Mutations in a minibinder against a polyketide cyclase

The target was a polyketide cyclase sequence from a Vulcanimicrobiota bacterium: MSQPLHTSHARTYTGTKRRIFHLLEQMGTSGDHVWPYASQPFMRTAGPLTPGRTEAWHLGIHARLDDVVPEERIVWRFLNEGVDGTHGFYLHTEGKQTTVEHRVDVELAEPDGRLLWRRVEDQQSRAIEGLFEKLGRALKR

The starting design was a 63-residue minibinder: MTKEEIKQRIANLKMVAEFYAKEYEKVYEEGKGDPDALRLQKIAAKSALKYYEKVKELEKMLQ

The predicted pose of the binder on its target:
Amino acid sequence: MSQPLHTSHARTYTGTKRRIFHLLEQMGTSGDHVWPYASQPFMRTAGPLTPGRTEAWHLGIHARLDDVVPEERIVWRFLNEGVDGTHGFYLHTEGKQTTVEHRVDVELAEPDGRLLWRRVEDQQSRAIEGLFEKLGRALKR
Amino acid sequence: MTKEEIKQRIANLKMVAEFYAKEYEKVYEEGKGDPDALRLQKIAAKSALKYYEKVKELEKMLQ
Repeated sequence: MSQPLHTSHARTYTGTKRRIFHLLEQMGTSGDHVWPYASQPFMRTAGPLTPGRTEAWHLGIHARLDDVVPEERIVWRFLNEGVDGTHGFYLHTEGKQTTVEHRVDVELAEPDGRLLWRRVEDQQSRAIEGLFEKLGRALKR
Repeated sequence: MTKEEIKQRIANLKMVAEFYAKEYEKVYEEGKGDPDALRLQKIAAKSALKYYEKVKELEKMLQ
């Protein structure tokens, strides 16, 4: 048995998809200017983002890169037991503004997937809001 | 993978394992009265052990 869950956080910036995407794709590298926690870093496989091969770890979440479309999206597939689905960043431009949306789209296996997500959800949400704040600062420099 | 890459992966996986070890302790401390506490502890312990075991495997590659 599983429980569907779909959540998102979004923030709109004055800036191009190209520049915002570049900042997001550097997360987990030495050029990371957006992840908000030094002591709990976003960690990933070294090298270029390669769907099916690149993995990432942050705040108890383990994922493999599922899809990358330059300037449009970076999507990670959960590898945590009991969590089936994705999280990622999606970029949408209207005029001079770009909205960055972080989506979580999962099926949570009962009970273990639901219980795991209950424990990590708040930290993940806070990290995404912190990331949005740092992204805004990076764009103004 | 280079040895430097293996060492970095070990460091990263230790941090993942420590996250779950801390979750185990938090659930223990907070969990009196939570009907799901024992299961959450089991999930946290299983996850921590999974990543510590991966660390042990990678450490063998450095030998």

The site combined a strand surface bearing the target's Glu55, Trp57 and His62, loops that included Met43 to Ala46 and Glu81, and a helical stretch from Pro111 to Arg119. In the starting design, the binder's first helix ran from Met43 across Trp57 to Arg119, while its second lay mainly against the target helix. All structures and binding outcomes here were computed, and none was measured.

The first mutant, asparagine 12 to aspartate, was predicted to bind far more strongly than the start. Asn12, on the binder's first helix, had rested against the target's Met43, whereas the aspartate only grazed Thr45 and Trp57. The binder shifted, bringing its Met15 and Phe19 onto the target's Trp57, so the gain probably came from the new seating. This became the running best.

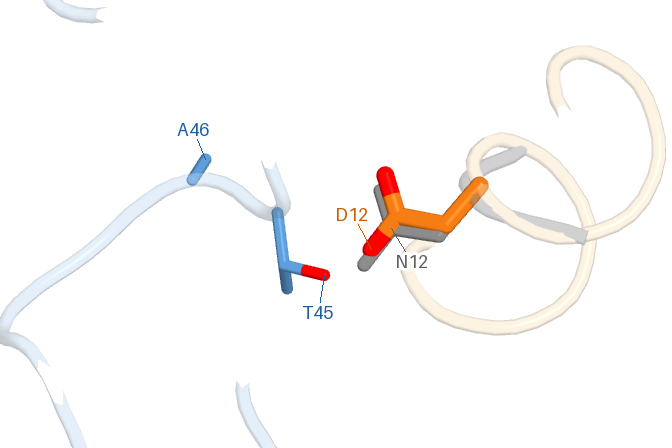
Asparagine 12 to aspartate near the target's Thr45 and Ala46, with the old binder laid onto the new pose, the old side chain gray, the new one orange and target residues blue. Only one of the repeated predictions is pictured each time, with dashes for its possible hydrogen bonds; only those that persist from model to model count as bonds in the text.

With valine 16 to isoleucine in place, the modelled binding was better than that of the running best. This first-helix position kept the target's Trp57 and gave up His62, while the binder's Gln8 and Asp12 reached the target's Ala46, the aspartate through a hydrogen bond to its backbone. The extra carbon may have adjusted how the helix lay. The mutation was kept.

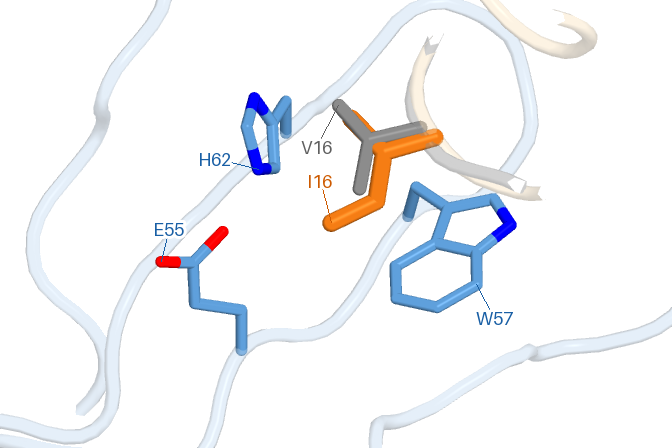
Valine 16 to isoleucine, with the target's Glu55, Trp57 and His62.

For arginine 39 to tyrosine, on the second helix, the predicted change in binding was a decrease. Tyrosine still lay against the target's Pro111 and Leu115, but offered Asp112 a hydrogen bond in place of a salt bridge, suggesting that this carboxylate preferred a charged partner. The contacts with the target's Ala46 also went. Arginine stayed.

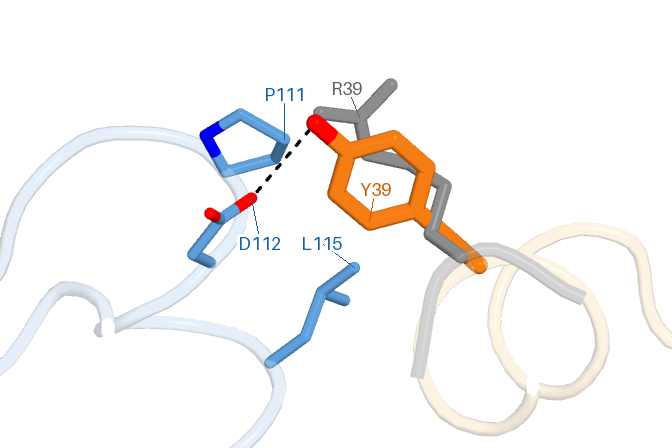
Arginine 39 to tyrosine, with the target's Pro111, Asp112 and Leu115.

The binder bearing leucine 40 to tryptophan was expected to hold the target far less tightly than the running best. The leucine had nestled against Leu115, Leu116 and Arg119 of the target helix. The mutant could not be placed reliably, so crowding by the indole was only a plausible explanation. Leucine was retained.

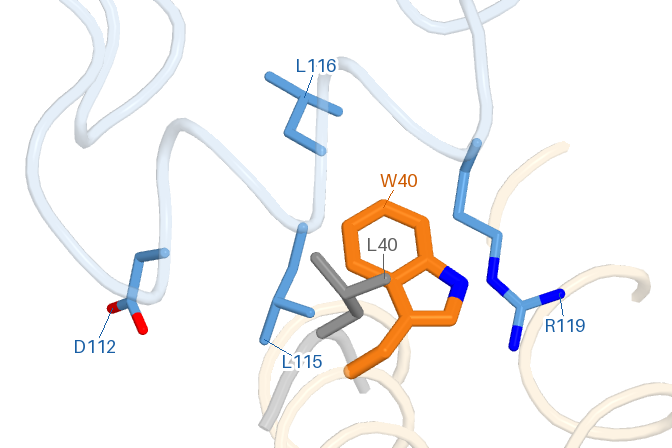
Leucine 40 to tryptophan, with the target's Asp112, Leu115, Leu116 and Arg119.

The glutamate 30 to aspartate mutant was predicted to bind about as strongly as the running best, and was not kept. From the end of the first helix, either acid formed a salt bridge with the target's Arg119. The binder's Asp12 lost its hydrogen bond to the target's Ala46 without evident cost.

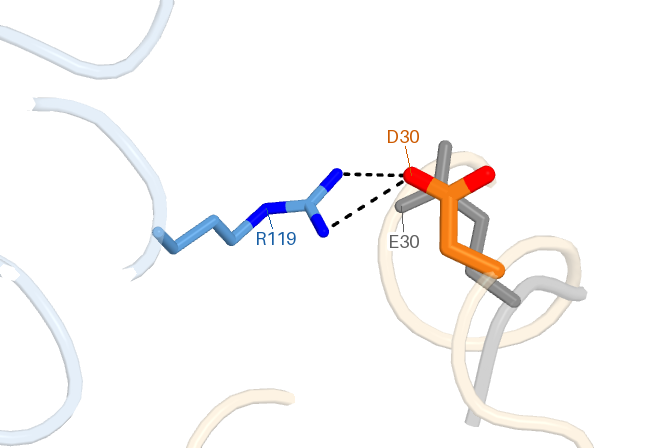
Glutamate 30 to aspartate, with the target's Arg119.

With aspartate 12 to threonine, computed binding was far worse than for the running best. Threonine left the target's Thr45 and Ala46 for Met43 and Trp57, and the binder's Met15 and Phe19 slid off that tryptophan toward their starting partners. The earlier shift appeared to have been undone, and aspartate stayed.

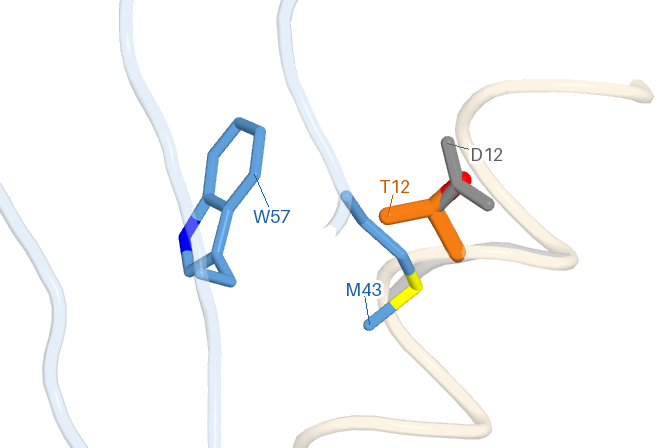
Aspartate 12 to threonine, with the target's Met43 and Trp57 and the old binder laid onto the new pose.

Changing isoleucine 16 to phenylalanine decreased the predicted binding. Where isoleucine had touched only the target's Trp57, the ring also reached Thr45, Glu55, Ala56 and His62, but the binder lost its hold on Ala46. The added bulk may have disturbed the fit of the helix, and the mutation was dropped.

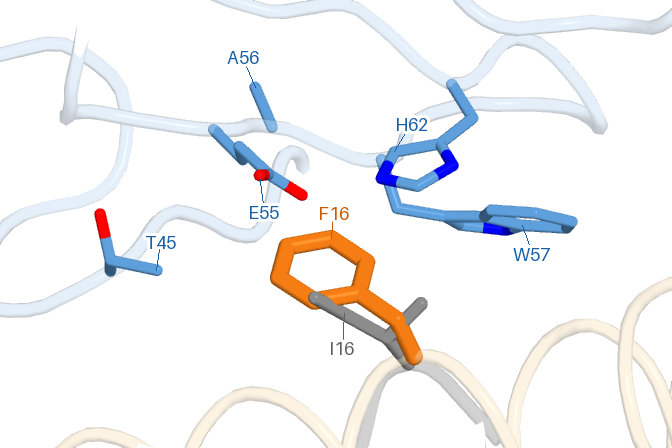
Isoleucine 16 to phenylalanine, with the target's Thr45, Glu55, Ala56, Trp57 and His62.

The binder bearing aspartate 12 to methionine was modelled as binding far less tightly than the running best, and was set aside. Like threonine, methionine traded the target's Thr45 and Ala46 for Met43 and Trp57, and the pose moved. Three quite different neutral residues had now settled on Met43, which suggested that the negative charge favored the other seating, perhaps by avoiding that nonpolar side chain.

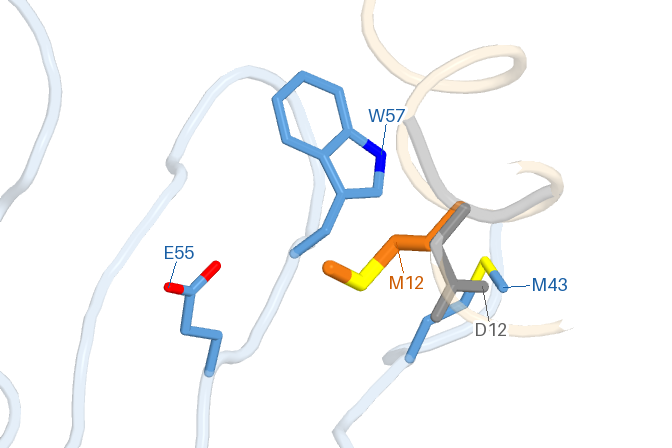
Aspartate 12 to methionine, with the target's Met43, Glu55 and Trp57 and the old binder laid onto the new pose.

The tyrosine 20 to methionine mutant was expected to bind far less strongly. This first-helix tyrosine had both leaned on the target's His62 and hydrogen-bonded to it. Methionine touched His62 and Trp57 without that bond, and the binder's neighboring Phe19 came off the target's Gly60 and Ile61. The rigid ring, the hydroxyl or both probably mattered, and tyrosine remained.

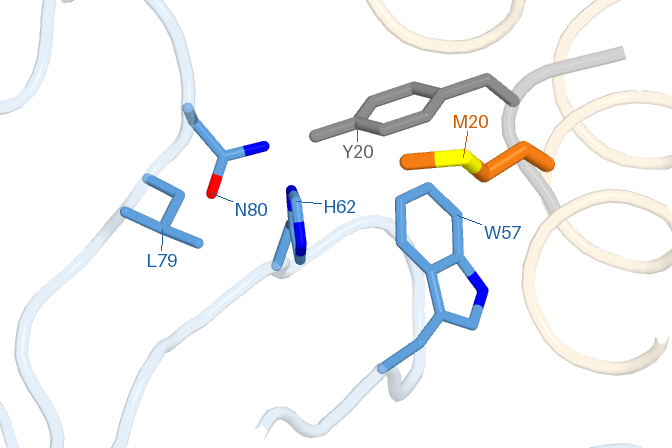
Tyrosine 20 to methionine, with the target's Trp57, His62, Leu79 and Asn80.

With aspartate 36 to glutamate, early in the second helix, predicted binding about matched the running best. The longer acid kept the target's Leu115 and added a salt bridge to Arg118, a pairing that may have been worth little in competition with water. It was not carried forward.

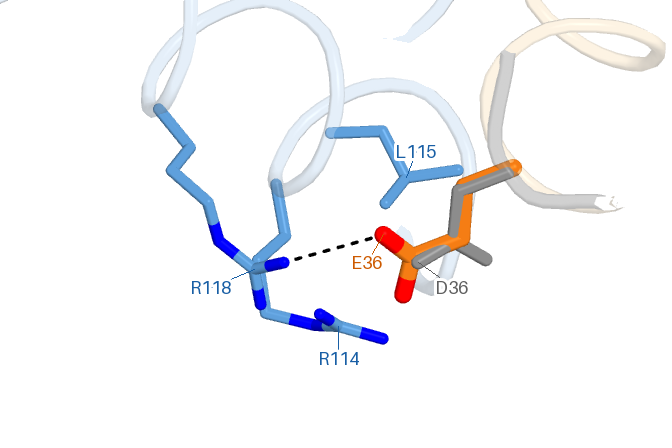
Aspartate 36 to glutamate, with the target's Arg114, Leu115 and Arg118.

For glutamate 23 to isoleucine, on the first helix, computed binding was essentially unchanged. Both side chains lay against the target's Gly60, and the binder's Phe19 picked up the target's His58. The charge seemed dispensable in this pose, though the running best kept glutamate.

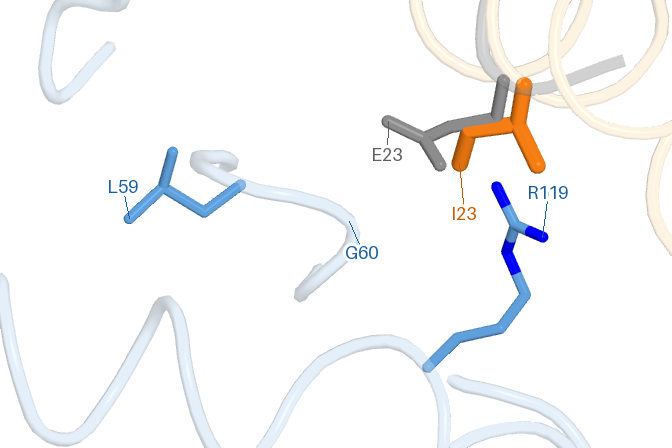
Glutamate 23 to isoleucine, with the target's Leu59, Gly60 and Arg119.

The binder bearing glutamate 23 to asparagine was predicted to engage the target far less tightly, and was dropped. Asparagine only brushed the target's Gly60, while the binder's Phe19 again gained the target's His58. A short polar group may have covered the glycine less well than glutamate or isoleucine, but the contacts hardly explained so large a loss.

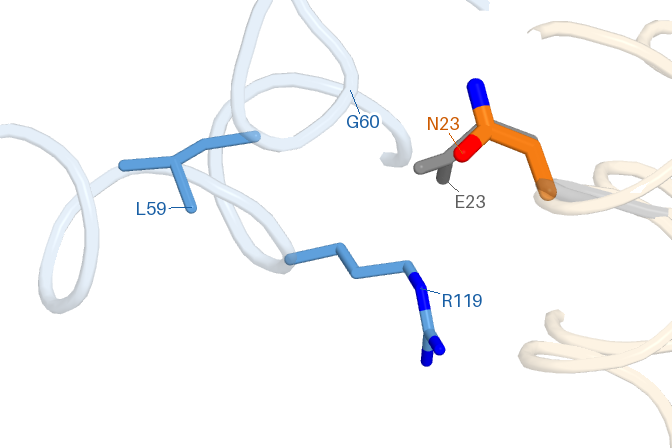
Glutamate 23 to asparagine, with the target's Leu59, Gly60 and Arg119.

The phenylalanine 19 to glutamine mutant was expected to bind more strongly than the running best. Glutamine kept the target's Trp57 and exchanged Gly60 and Ile61 for Met43. The binder's Met15 moved onto the target's Met43, Arg44 and Thr45, although its Ile16 and Glu23 left the target's Trp57 and Gly60, respectively. A slimmer, flexible side chain may have let the first helix settle toward the Met43 loop. This became the running best.

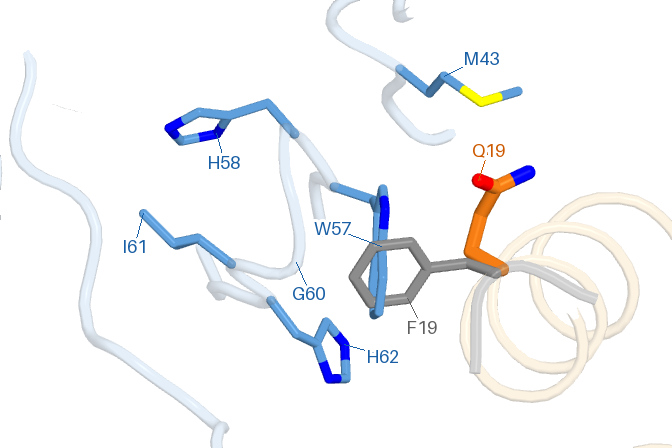
Phenylalanine 19 to glutamine, with the target's Met43, Trp57, His58, Gly60, Ile61 and His62.

With isoleucine 43 to leucine, on the second helix, modelled binding was about as good as that of the new running best. Both isomers sat against the target's Glu81 and Asp112, so the branch point apparently mattered little. Isoleucine stayed.

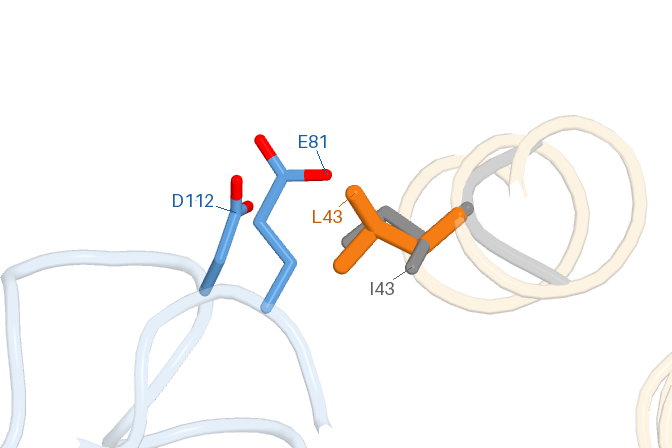
Isoleucine 43 to leucine, with the target's Glu81 and Asp112.

Changing aspartate 36 to asparagine made no real difference to predicted binding, and was not kept. In the running best the aspartate now formed a salt bridge with the target's Arg118, and the amide lost this while keeping Leu115. As with glutamate, the bridge seemed to contribute little.

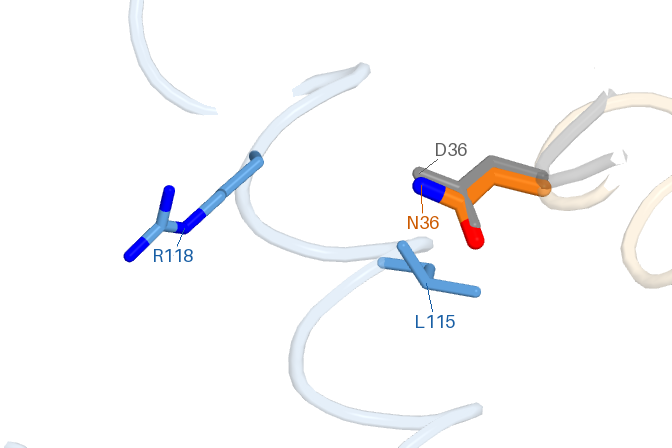
Aspartate 36 to asparagine, with the target's Leu115 and Arg118.

The binder bearing glutamine 19 to tryptophan was computed to bind less tightly than the running best. The indole left the target's Met43 and spread over Trp57, His58, Gly60, Ile61 and His62, while the binder's Met15 returned to the target's Trp57. This resembled the phenylalanine arrangement, suggesting that an aromatic ring here drew the helix away from the Met43 loop. Glutamine remained.

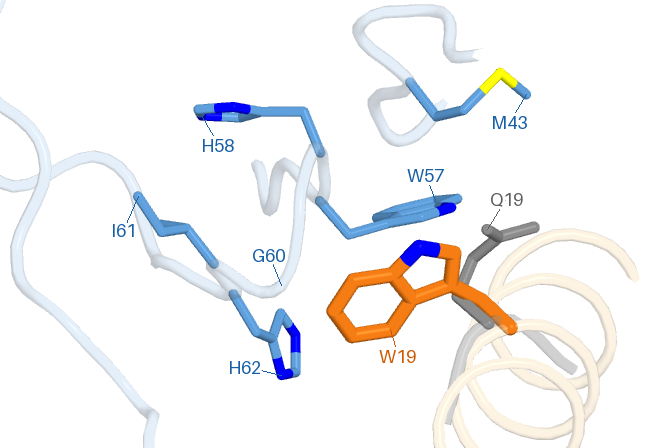
Glutamine 19 to tryptophan, with the target's Met43, Trp57, His58, Gly60, Ile61 and His62.

The best design overall combined asparagine 12 to aspartate, valine 16 to isoleucine and phenylalanine 19 to glutamine. Its interface was modelled with confidence, and its predicted binding was far better than that of the start.

Its sequence was: MTKEEIKQRIADLKMIAEQYAKEYEKVYEEGKGDPDALRLQKIAAKSALKYYEKVKELEKMLQ

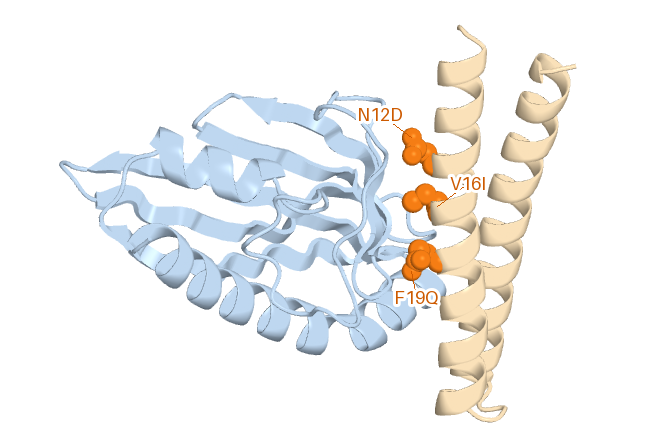
The whole final complex, with the target pale blue, the binder pale orange and the side chains that differ from the start as orange spheres.

On the binder's first helix, the predictions favored aspartate at 12 beside the target's Thr45 and Ala46, a medium-sized aliphatic residue at 16, glutamine at 19 against the target's Met43 and Trp57, and tyrosine at 20 bonded to its His62. On the second helix, they favored arginine at 39 paired with the target's Asp112, and leucine at 40 against its Leu115 and Leu116. Binder positions 30, 36 and 43 tolerated conservative changes, and 23 accepted glutamate or isoleucine. The predictions argued against neutral residues at 12, methionine at 20, asparagine at 23, and aromatic rings at 16, 19, 39 or 40, even where a ring touched more of the target.